# Shaping a minibinder against a DinB family protein

A phenylalanine on a short β-strand is the landmark of this site on a DinB family protein from a Chloroflexota bacterium. The structures and binding effects described here were all computed, and would need confirming at the bench.

Target sequence: MITDLEEFIKYFHGQRRRTQWVVDAVPQEKADWRPWPGEPSPAEIICRLAAGHLMYATVVAHDYWFVEDYEEATATWEHALNYFHAKTEEALDLLRPLPNSVLKEKRRKLDGNPPAAAWRFLMAMLDHEISSRSLLSTYLMLLNVRQPRMSSLTIEAVRAALKEDRTASQ

Starting minibinder, 63 residues: MPLPLGGFVRLDITTPDGRRLVIAQAEEDLKRNPERVFEHAAPLFKARGVDIEELRRALERLR

Computed backbone of the complex, before any changes:
Amino acid sequence: MITDLEEFIKYFHGQRRRTQWVVDAVPQEKADWRPWPGEPSPAEIICRLAAGHLMYATVVAHDYWFVEDYEEATATWEHALNYFHAKTEEALDLLRPLPNSVLKEKRRKLDGNPPAAAWRFLMAMLDHEISSRSLLSTYLMLLNVRQPRMSSLTIEAVRAALKEDRTASQ
Amino acid sequence: MPLPLGGFVRLDITTPDGRRLVIAQAEEDLKRNPERVFEHAAPLFKARGVDIEELRRALERLR
């Protein structure tokens, strides 16, 4: 349960910093590359990500679903980056003035399921950020592009550290 | 396939620069409080160059 919008926005910025490292690693000449026909390009991934944030933030703020066509923004990597940053910021600007009491208010779903508390759409923004970043990171692996590490506290890192500690005490 | 949009109305407006904007709004809210629906949507559409009176007329047609 998310109960504080300021804390959410702070956490979101932490997640966005990780996304930004992946985005920075994308070669500009691969902006329209696809692993298969019908799969999104890197430009489409980041534009879709920002448009989704705006959509979810509008549900939280206003209890309606807003979808903006972003196809023109995907024409170049530069346009996609501008859209990515501007529309994410617009989404956060919709959230910043809201009182925390909004987070418990019900919001209507398009799929016919019962209304959900608004904070669940903040969870959807985080899910969207992380899944899109993971997809883009996978694209970079397919392109043989070296990537920064996302976290120092992985199970692999902890396991390695615990093995080293045992051997160091010998 | 598409979501079952029962209970929602669709507002579809193209900006002067050709971008498509779509809102899915609960019918019940539009009937109950049309001015609130307009007030919440107007800044988003205005920021994109849409004539606010066009938005108002479009919402009235959906009521």
């Amino acid at each position: 349960m998310i109960t504080d919008l300021e804390e959410f926005i702070k956490y979101f910025h932490g997640q966005r910093r990780r996304t930004q490292w992946v985005v920075d690693a994308v070669p500009q000449e691969k902006a329209d590359w696809r692993p298969w026909p019908g799969e999104p390009s890197p430009a489409e991934i980041i534009c879709r990500l920002a448009a989704g944030h705006l959509m979810y933030a509008t549900v939280v703020a206003h209890d309606y679903w807003f979808v903006e066509d972003y196809e023109e923004a995907t024409a170049t990597w530069e346009h996609a980056l501008n859209y990515f940053h501007a529309k994410t910021e617009e989404a956060l600007d919709l959230l910043r003035p809201l009182p925390n009491s909004v987070l418990k208010e019900k919001r209507r779903k398009l799929d016919g399921n019962p209304p959900a508390a608004a904070w669940r759409f903040l969870m959807a923004m985080l899910d969207h950020e992380i899944s899109s970043r993971s997809l883009l990171s996978t694209y970079l692996m397919l392109l043989n592009v070296r990537q920064p590490r996302m976290s120092s506290l992985t199970i692999e890192a902890v396991r390695a550290a615990l093995k080293e500690d045992r051997t160091a005490s010998q | 396939m598409p979501l079952p949009l029962g209970g929602f109305v669709r507002l579809d407006i193209t900006t002067p620069d050709g971008r498509r904007l779509v809102i899915a709004q609960a019918e019940e809210d539009l009937k109950r409080n049309p001015e609130r629906v307009f007030e919440h949507a107007a800044p988003l559409f205005k920021a994109r160059g849409v004539d606010i009176e066009e938005l108002r007329r479009a919402l009235e047609r959906l009521r």

That phenylalanine is the target's Phe66. In the starting model, the binder's second strand paired with the target's backbone at Trp65, Val67 and Asp69, while its second helix covered Tyr64 and Phe66. The binder's N-terminal region and first helix met the target loop running from Arg108 to Asp111.

Mutations always refer to the binder. Each mutant was made from the running best, initially the starting design, and compared with it.

## The paired strand and the second helix

The first mutant combined Leu3Ile, Leu21Arg, Ala24Val and Ala26Asp, and was predicted to bind far less tightly. No reliable binding arrangement emerged. Leu21 had rested on the target's Phe66 and Glu68, while the other positions had touched the Arg108 loop. Putting a charge against Phe66 may have been costly, but no mutation could be singled out.

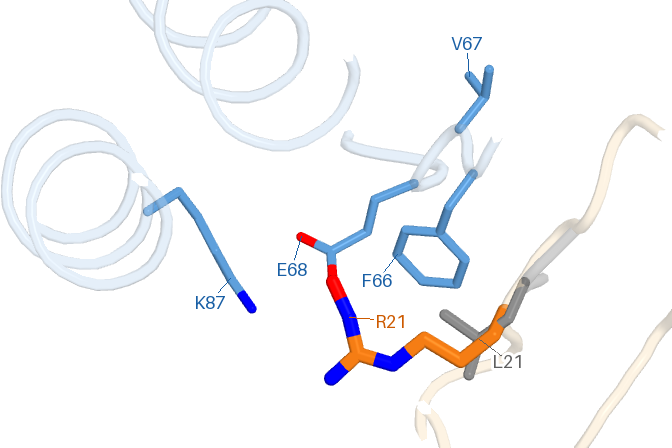
Leu21Arg near the target's Phe66, Val67, Glu68 and Lys87, with the old side chain gray, the new one orange and target residues blue. In every panel, a dashed line is a polar contact in that particular model; the discussion ignores those that don't recur across predictions.

For Leu44Tyr, predicted affinity fell. Leu44 had sat against the target's Tyr64 and Phe66. Tyrosine kept Phe66, hydrogen-bonded to Thr58 and reached His62 and Leu94, but it left Tyr64, and the binder's Phe45 lost Phe66. The bulky ring probably disturbed more useful packing than it added.

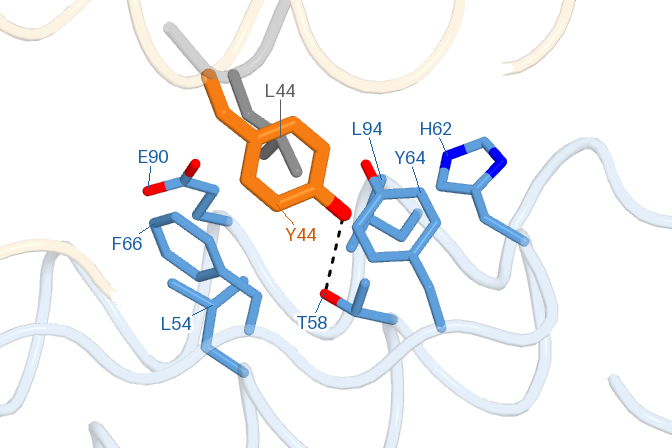
Leu44Tyr among target residues including Thr58, His62, Tyr64, Phe66 and Leu94.

With Ala24Pro, the computed verdict was much weaker binding, and the complex could not be modelled convincingly. Ala24 had made a backbone hydrogen bond with the target's Trp65 and touched Leu110. Proline has no amide hydrogen and fits poorly within a sheet, so it likely broke the strand pairing.

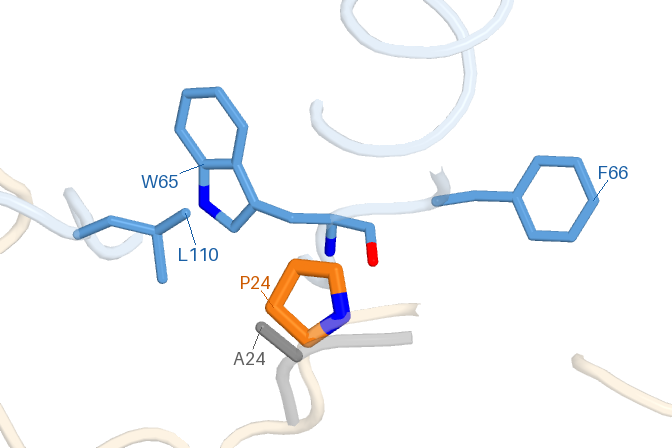
Ala24Pro laid onto the earlier design's pose, beside the target's Trp65, Phe66 and Leu110.

Taken together, Phe8Met, Val22Thr, Ala41Ile and Leu44Met were predicted to bind far more tightly. In the second helix, Ile41 settled against the target's Tyr64, which alanine had only grazed, and Met44 traded Tyr64 for Leu54 while keeping Phe66. Thr22 preserved the backbone bond to Val67. Met8 held Leu110 but gave up Arg108 and Lys109.

Elsewhere, the binder's Ile23 left Phe66, Ala24 left Leu110, and Arg32 no longer sat near the like-charged Arg108. Better hydrophobic filling around Tyr64 and Leu54 is a plausible explanation, though the credit belongs to the whole set. This mutant became the running best.

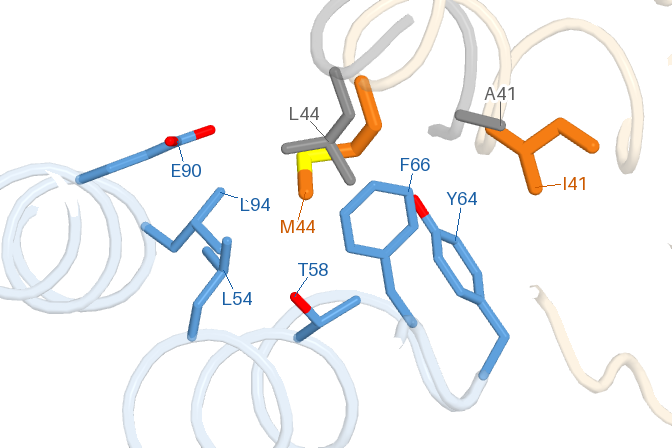
Leu44Met and Ala41Ile with target residues including Leu54, Tyr64 and Phe66.

## The salt bridges and the strand between them

For Arg48Asn, predicted affinity dropped sharply, leaving no dependable pose. Arg48, on the second helix, had lain against the target's Phe66 and formed salt bridges with Glu68 and Glu90, despite the nearby positive Lys87. Short, neutral asparagine presumably supplied neither the reach nor the charge.

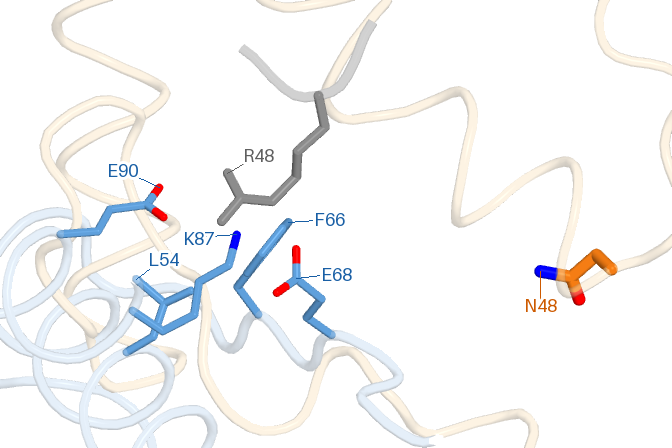
Arg48Asn laid onto the earlier design's pose, near the target's Phe66, Glu68, Lys87 and Glu90.

The call on Arg19Ala, Leu21Pro, Ile23Glu and Arg48Tyr together was a large predicted loss, with the binder's placement unresolved. This set removed both arginines that had paired with the target's Glu68, put proline in the pairing strand, and placed an acid where Ile23 had touched Tyr64. Any of these could have hurt.

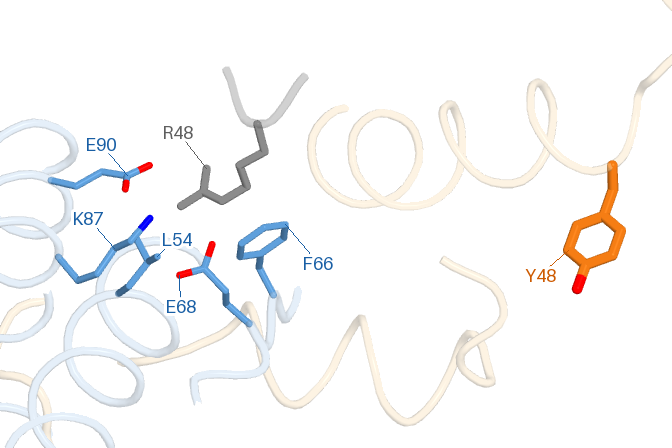
Arg48Tyr laid onto the earlier design's pose, with the target's Phe66, Glu68, Lys87 and Glu90.

Taken alone, Asp29Val was expected to bind much less tightly, and it gave no trustworthy complex. Asp29, in the first helix, had formed a salt bridge with the target's Arg108 while sitting near Asp63. That attraction apparently mattered more than any repulsion from the neighbouring acid.

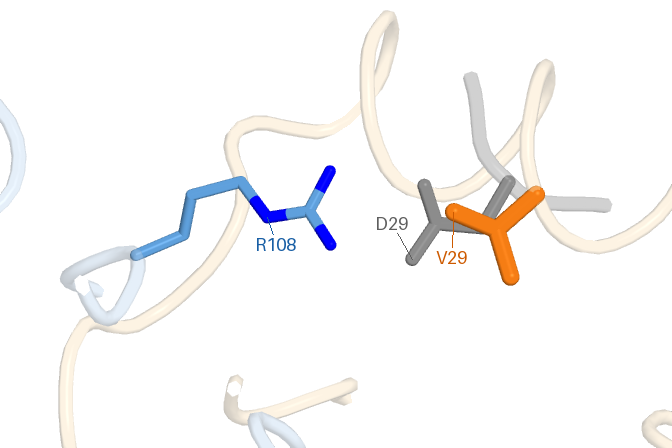
Asp29Val laid onto the earlier design's pose, beside the target's Arg108.

For Ala24Leu, predicted affinity stayed about level. Leucine kept the backbone bond to the target's Trp65 and added side-chain contact with Trp65 and Leu110. The binder's Arg20 also gained a salt bridge to Asp69, and Ile23 regained Phe66. The extra contacts brought no clear benefit, suggesting that the backbone did the main work here, and Ala24 stayed.

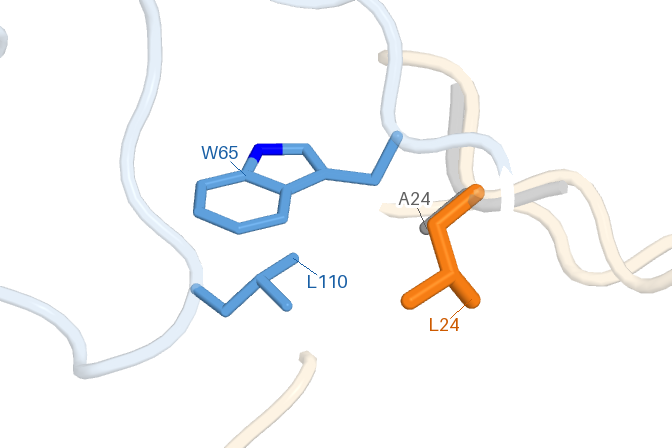
Ala24Leu beside the target's Trp65 and Leu110.

Combining Ala24Glu, Ala26Thr, Asp29Ala and Arg48Met drew a prediction of greatly weakened binding, without a credible docking position. The bridges from Asp29 to the target's Arg108 and from Arg48 to its glutamates were no longer possible. That fitted the single mutants at those positions, and left the effects of Glu24 and Thr26 unknown.

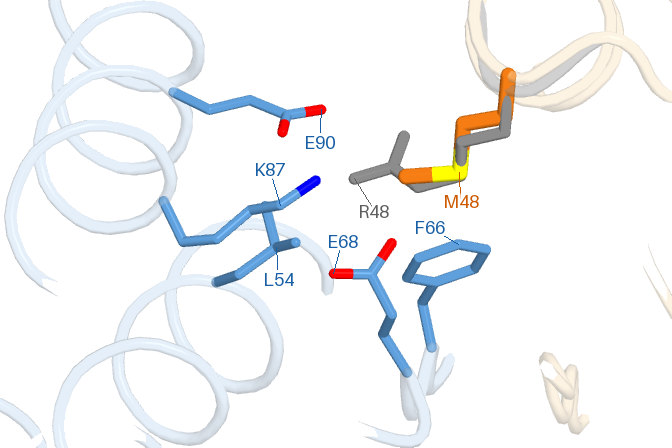
Arg48Met laid onto the earlier design's pose, near the target's Phe66, Glu68 and Glu90.

## Around Phe66 and along the strand

As a group, Leu3Met, Leu21Asn, Glu28Gln and Phe45Glu were predicted to bind far more weakly, and no well-defined complex resulted. Leu3 and Glu28 had only brushed the target's Asp111 and Arg108, respectively. Leu21 and Phe45 had both covered Phe66, so making them polar was the likelier cause, though it was not isolated.

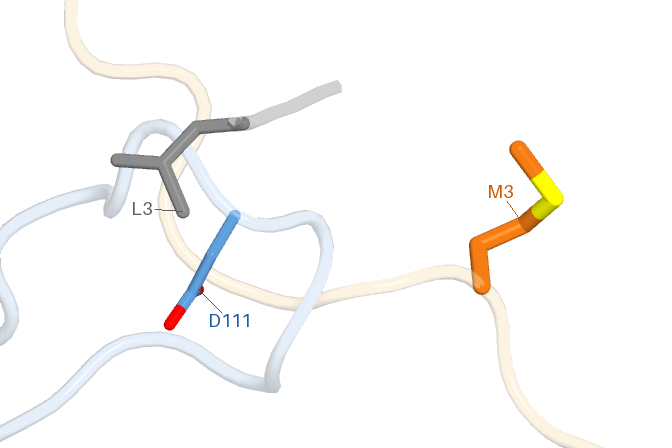
Leu3Met laid onto the earlier design's pose, near the target's Asp111.

For Thr22Leu, computed affinity fell steeply and the pose became uncertain. Thr22 had bonded through its backbone to the target's Val67, which leucine could in principle also do, so the contacts do not explain the loss. Both valine and threonine had been accommodated here, hinting at a preference for compact, β-branched residues, which favor strands.

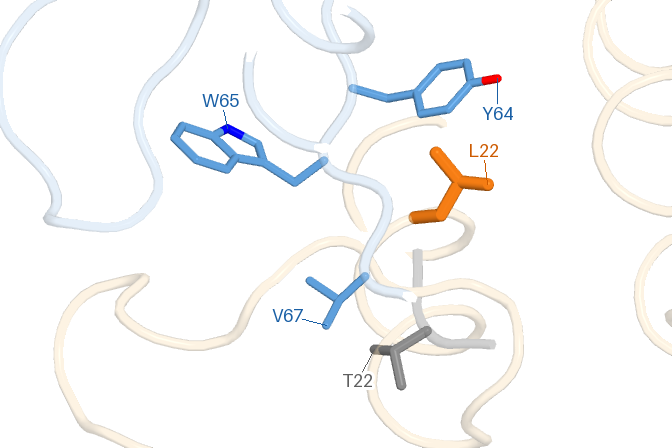
Thr22Leu laid onto the earlier design's pose, with the target's Tyr64, Trp65 and Val67.

Arg48Leu came out as a large predicted loss, with no settled binding mode. Leucine could offer the target's Phe66 a hydrophobic surface but had no charge for Glu68 or Glu90. Packing alone seemed unable to replace the arginine.

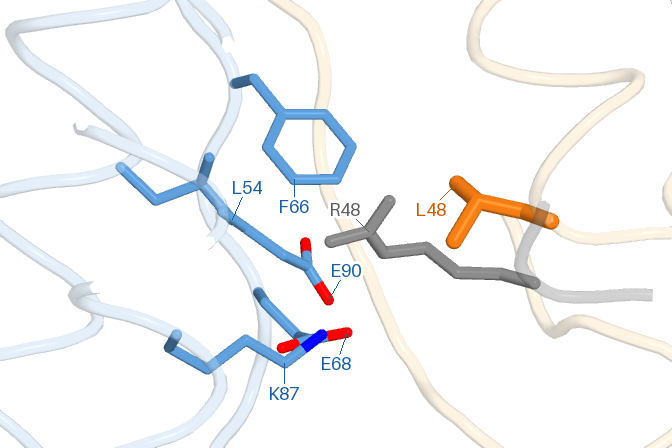
Arg48Leu near the target's Leu54, Phe66, Glu68 and Glu90.

On its own, Arg20Lys was predicted to bind more tightly. Both residues made the same backbone hydrogen bond with the target's Asp69, and the only contact change was that the binder's Met44 slipped off Leu54. The contacts offer no explanation for the gain. Lys20 was carried into the running best.

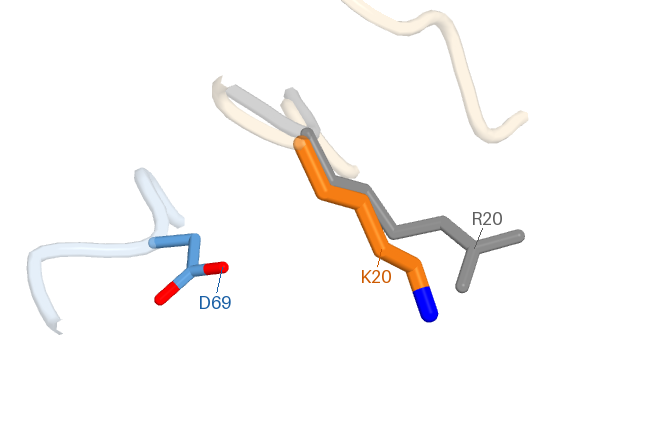
Arg20Lys beside the target's Asp69.

## The third helix and the aromatic patch

For Leu59Ile, predicted affinity declined. Neither side chain, in the binder's third helix, kept up any contact with the target, although the binder's Ile23 regained Phe66. The effect was probably indirect, since β-branched isoleucine is less comfortable in a helix and may have altered the binder's own packing.

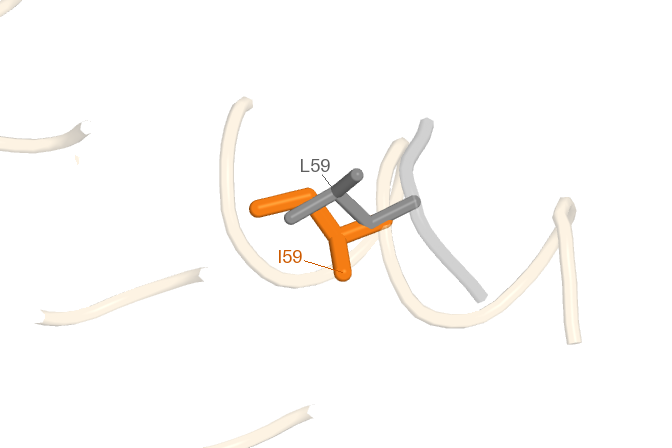
Leu59Ile, with no target residue close enough to be drawn.

With Gln25His, the computed call was improved binding. Gln25, on the pairing strand, had hardly reached the target's Tyr64, whereas histidine lay against it. A flat imidazole ring plausibly made a better partner for tyrosine than a flexible amide did. His25 joined the running best.

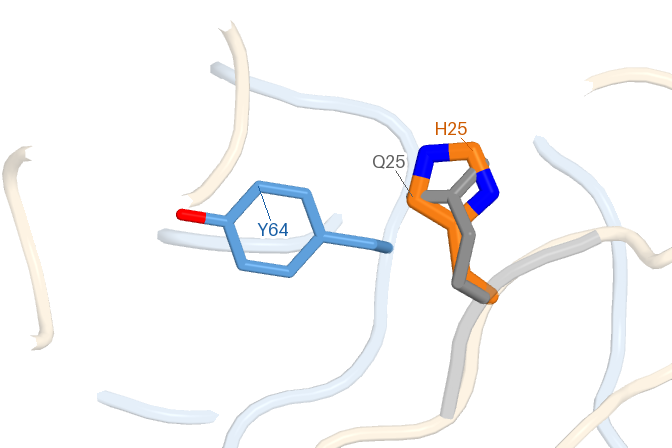
Gln25His beside the target's Tyr64.

Taken alone, Phe45Trp was expected to bind far less tightly. Phe45 had pressed against the target's Phe66, but tryptophan made no lasting target contact. The binder's Met8 picked up Arg108 and Ile23 picked up Phe66, without compensating. The larger indole probably could not fit where the phenyl ring had been.

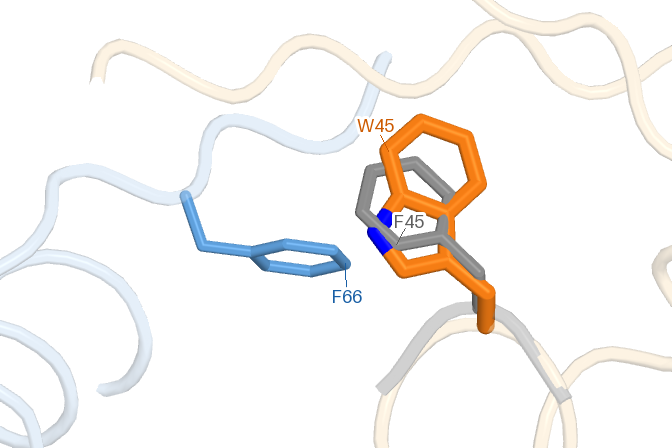
Phe45Trp near the target's Phe66.

## The N-terminal loop and the acidic patch

For Gly6Ala, predicted affinity was essentially unchanged. Alanine retained the glycine's backbone hydrogen bond to the target's Leu110, so the loop appeared to have room for a methyl group without profiting from it. Gly6 was kept.

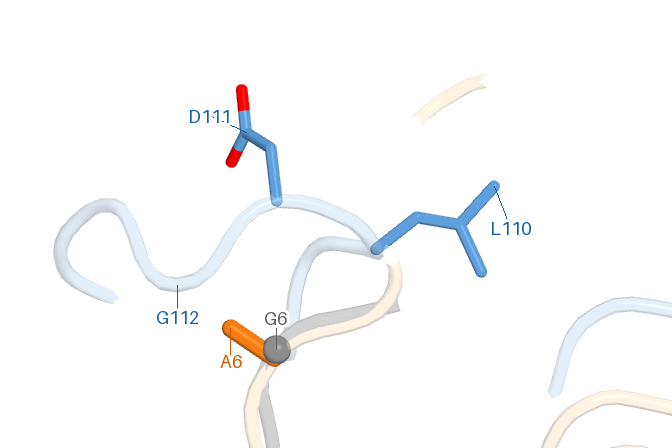
Gly6Ala beside the target's Leu110, Asp111 and Gly112.

Arg48Asn, now made in the background carrying Lys20 and His25, was predicted to weaken binding, though less drastically than before. This time a pose was available. Asn48 only skimmed the target's Phe66 and Lys87, and the salt bridges to Glu68 and Glu90 were gone, while the binder's Met8 gained Arg108. This supported the inference that position 48 needed both length and positive charge.

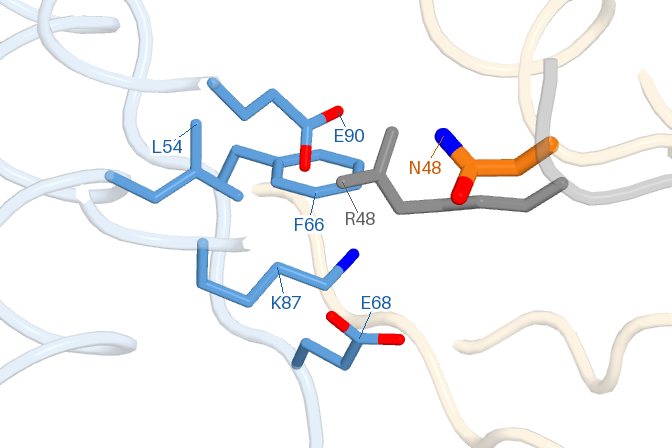
Arg48Asn near the target's Phe66, Glu68, Lys87 and Glu90.

## The whole interface

The best design overall carried Phe8Met, Arg20Lys, Val22Thr, Gln25His, Ala41Ile and Leu44Met. It was predicted to bind far better than the start, with a confidently modelled interface in which Met44 touched the target's Leu54, Tyr64 and Phe66.

Final sequence: MPLPLGGMVRLDITTPDGRKLTIAHAEEDLKRNPERVFEHIAPMFKARGVDIEELRRALERLR

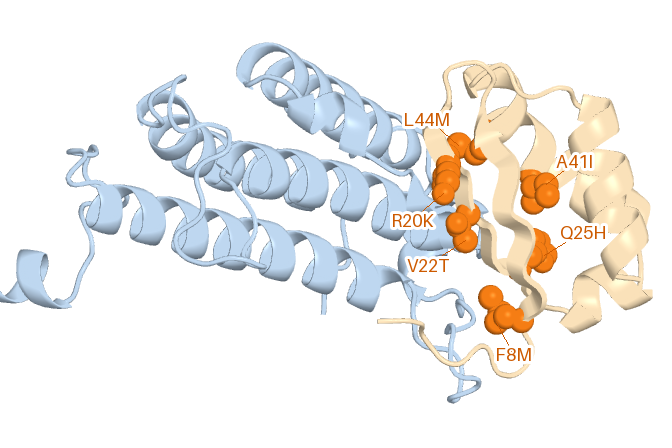
The final complex, with the target pale blue, the binder pale orange and the side chains that differ from the start as orange spheres.

The predictions favor a binder that pairs with the target's Trp65, Val67 and Asp69 backbone through its positions 24, 22 and 20. Alanine or leucine suited 24, compact threonine or valine suited 22, and lysine was preferred to arginine at 20.

They also favor closely fitted cover for the target's aromatic rings: Leu21, Met44 and Phe45 around Phe66, and Ile23, His25 and Ile41 around Tyr64, although Ile41 and Met44 were only tested within a set. Charge should be complementary on either side, with Arg48 facing the target's Glu68 and Glu90 and Asp29 facing its Arg108.

The things to avoid, by these predictions, are proline in the pairing strand, leucine at 22, isoleucine at 59, oversized rings at 44 or 45, and neutral replacements at 29 or 48. Polar substitutions at 21 and 45 also look risky, though they appeared only in combinations.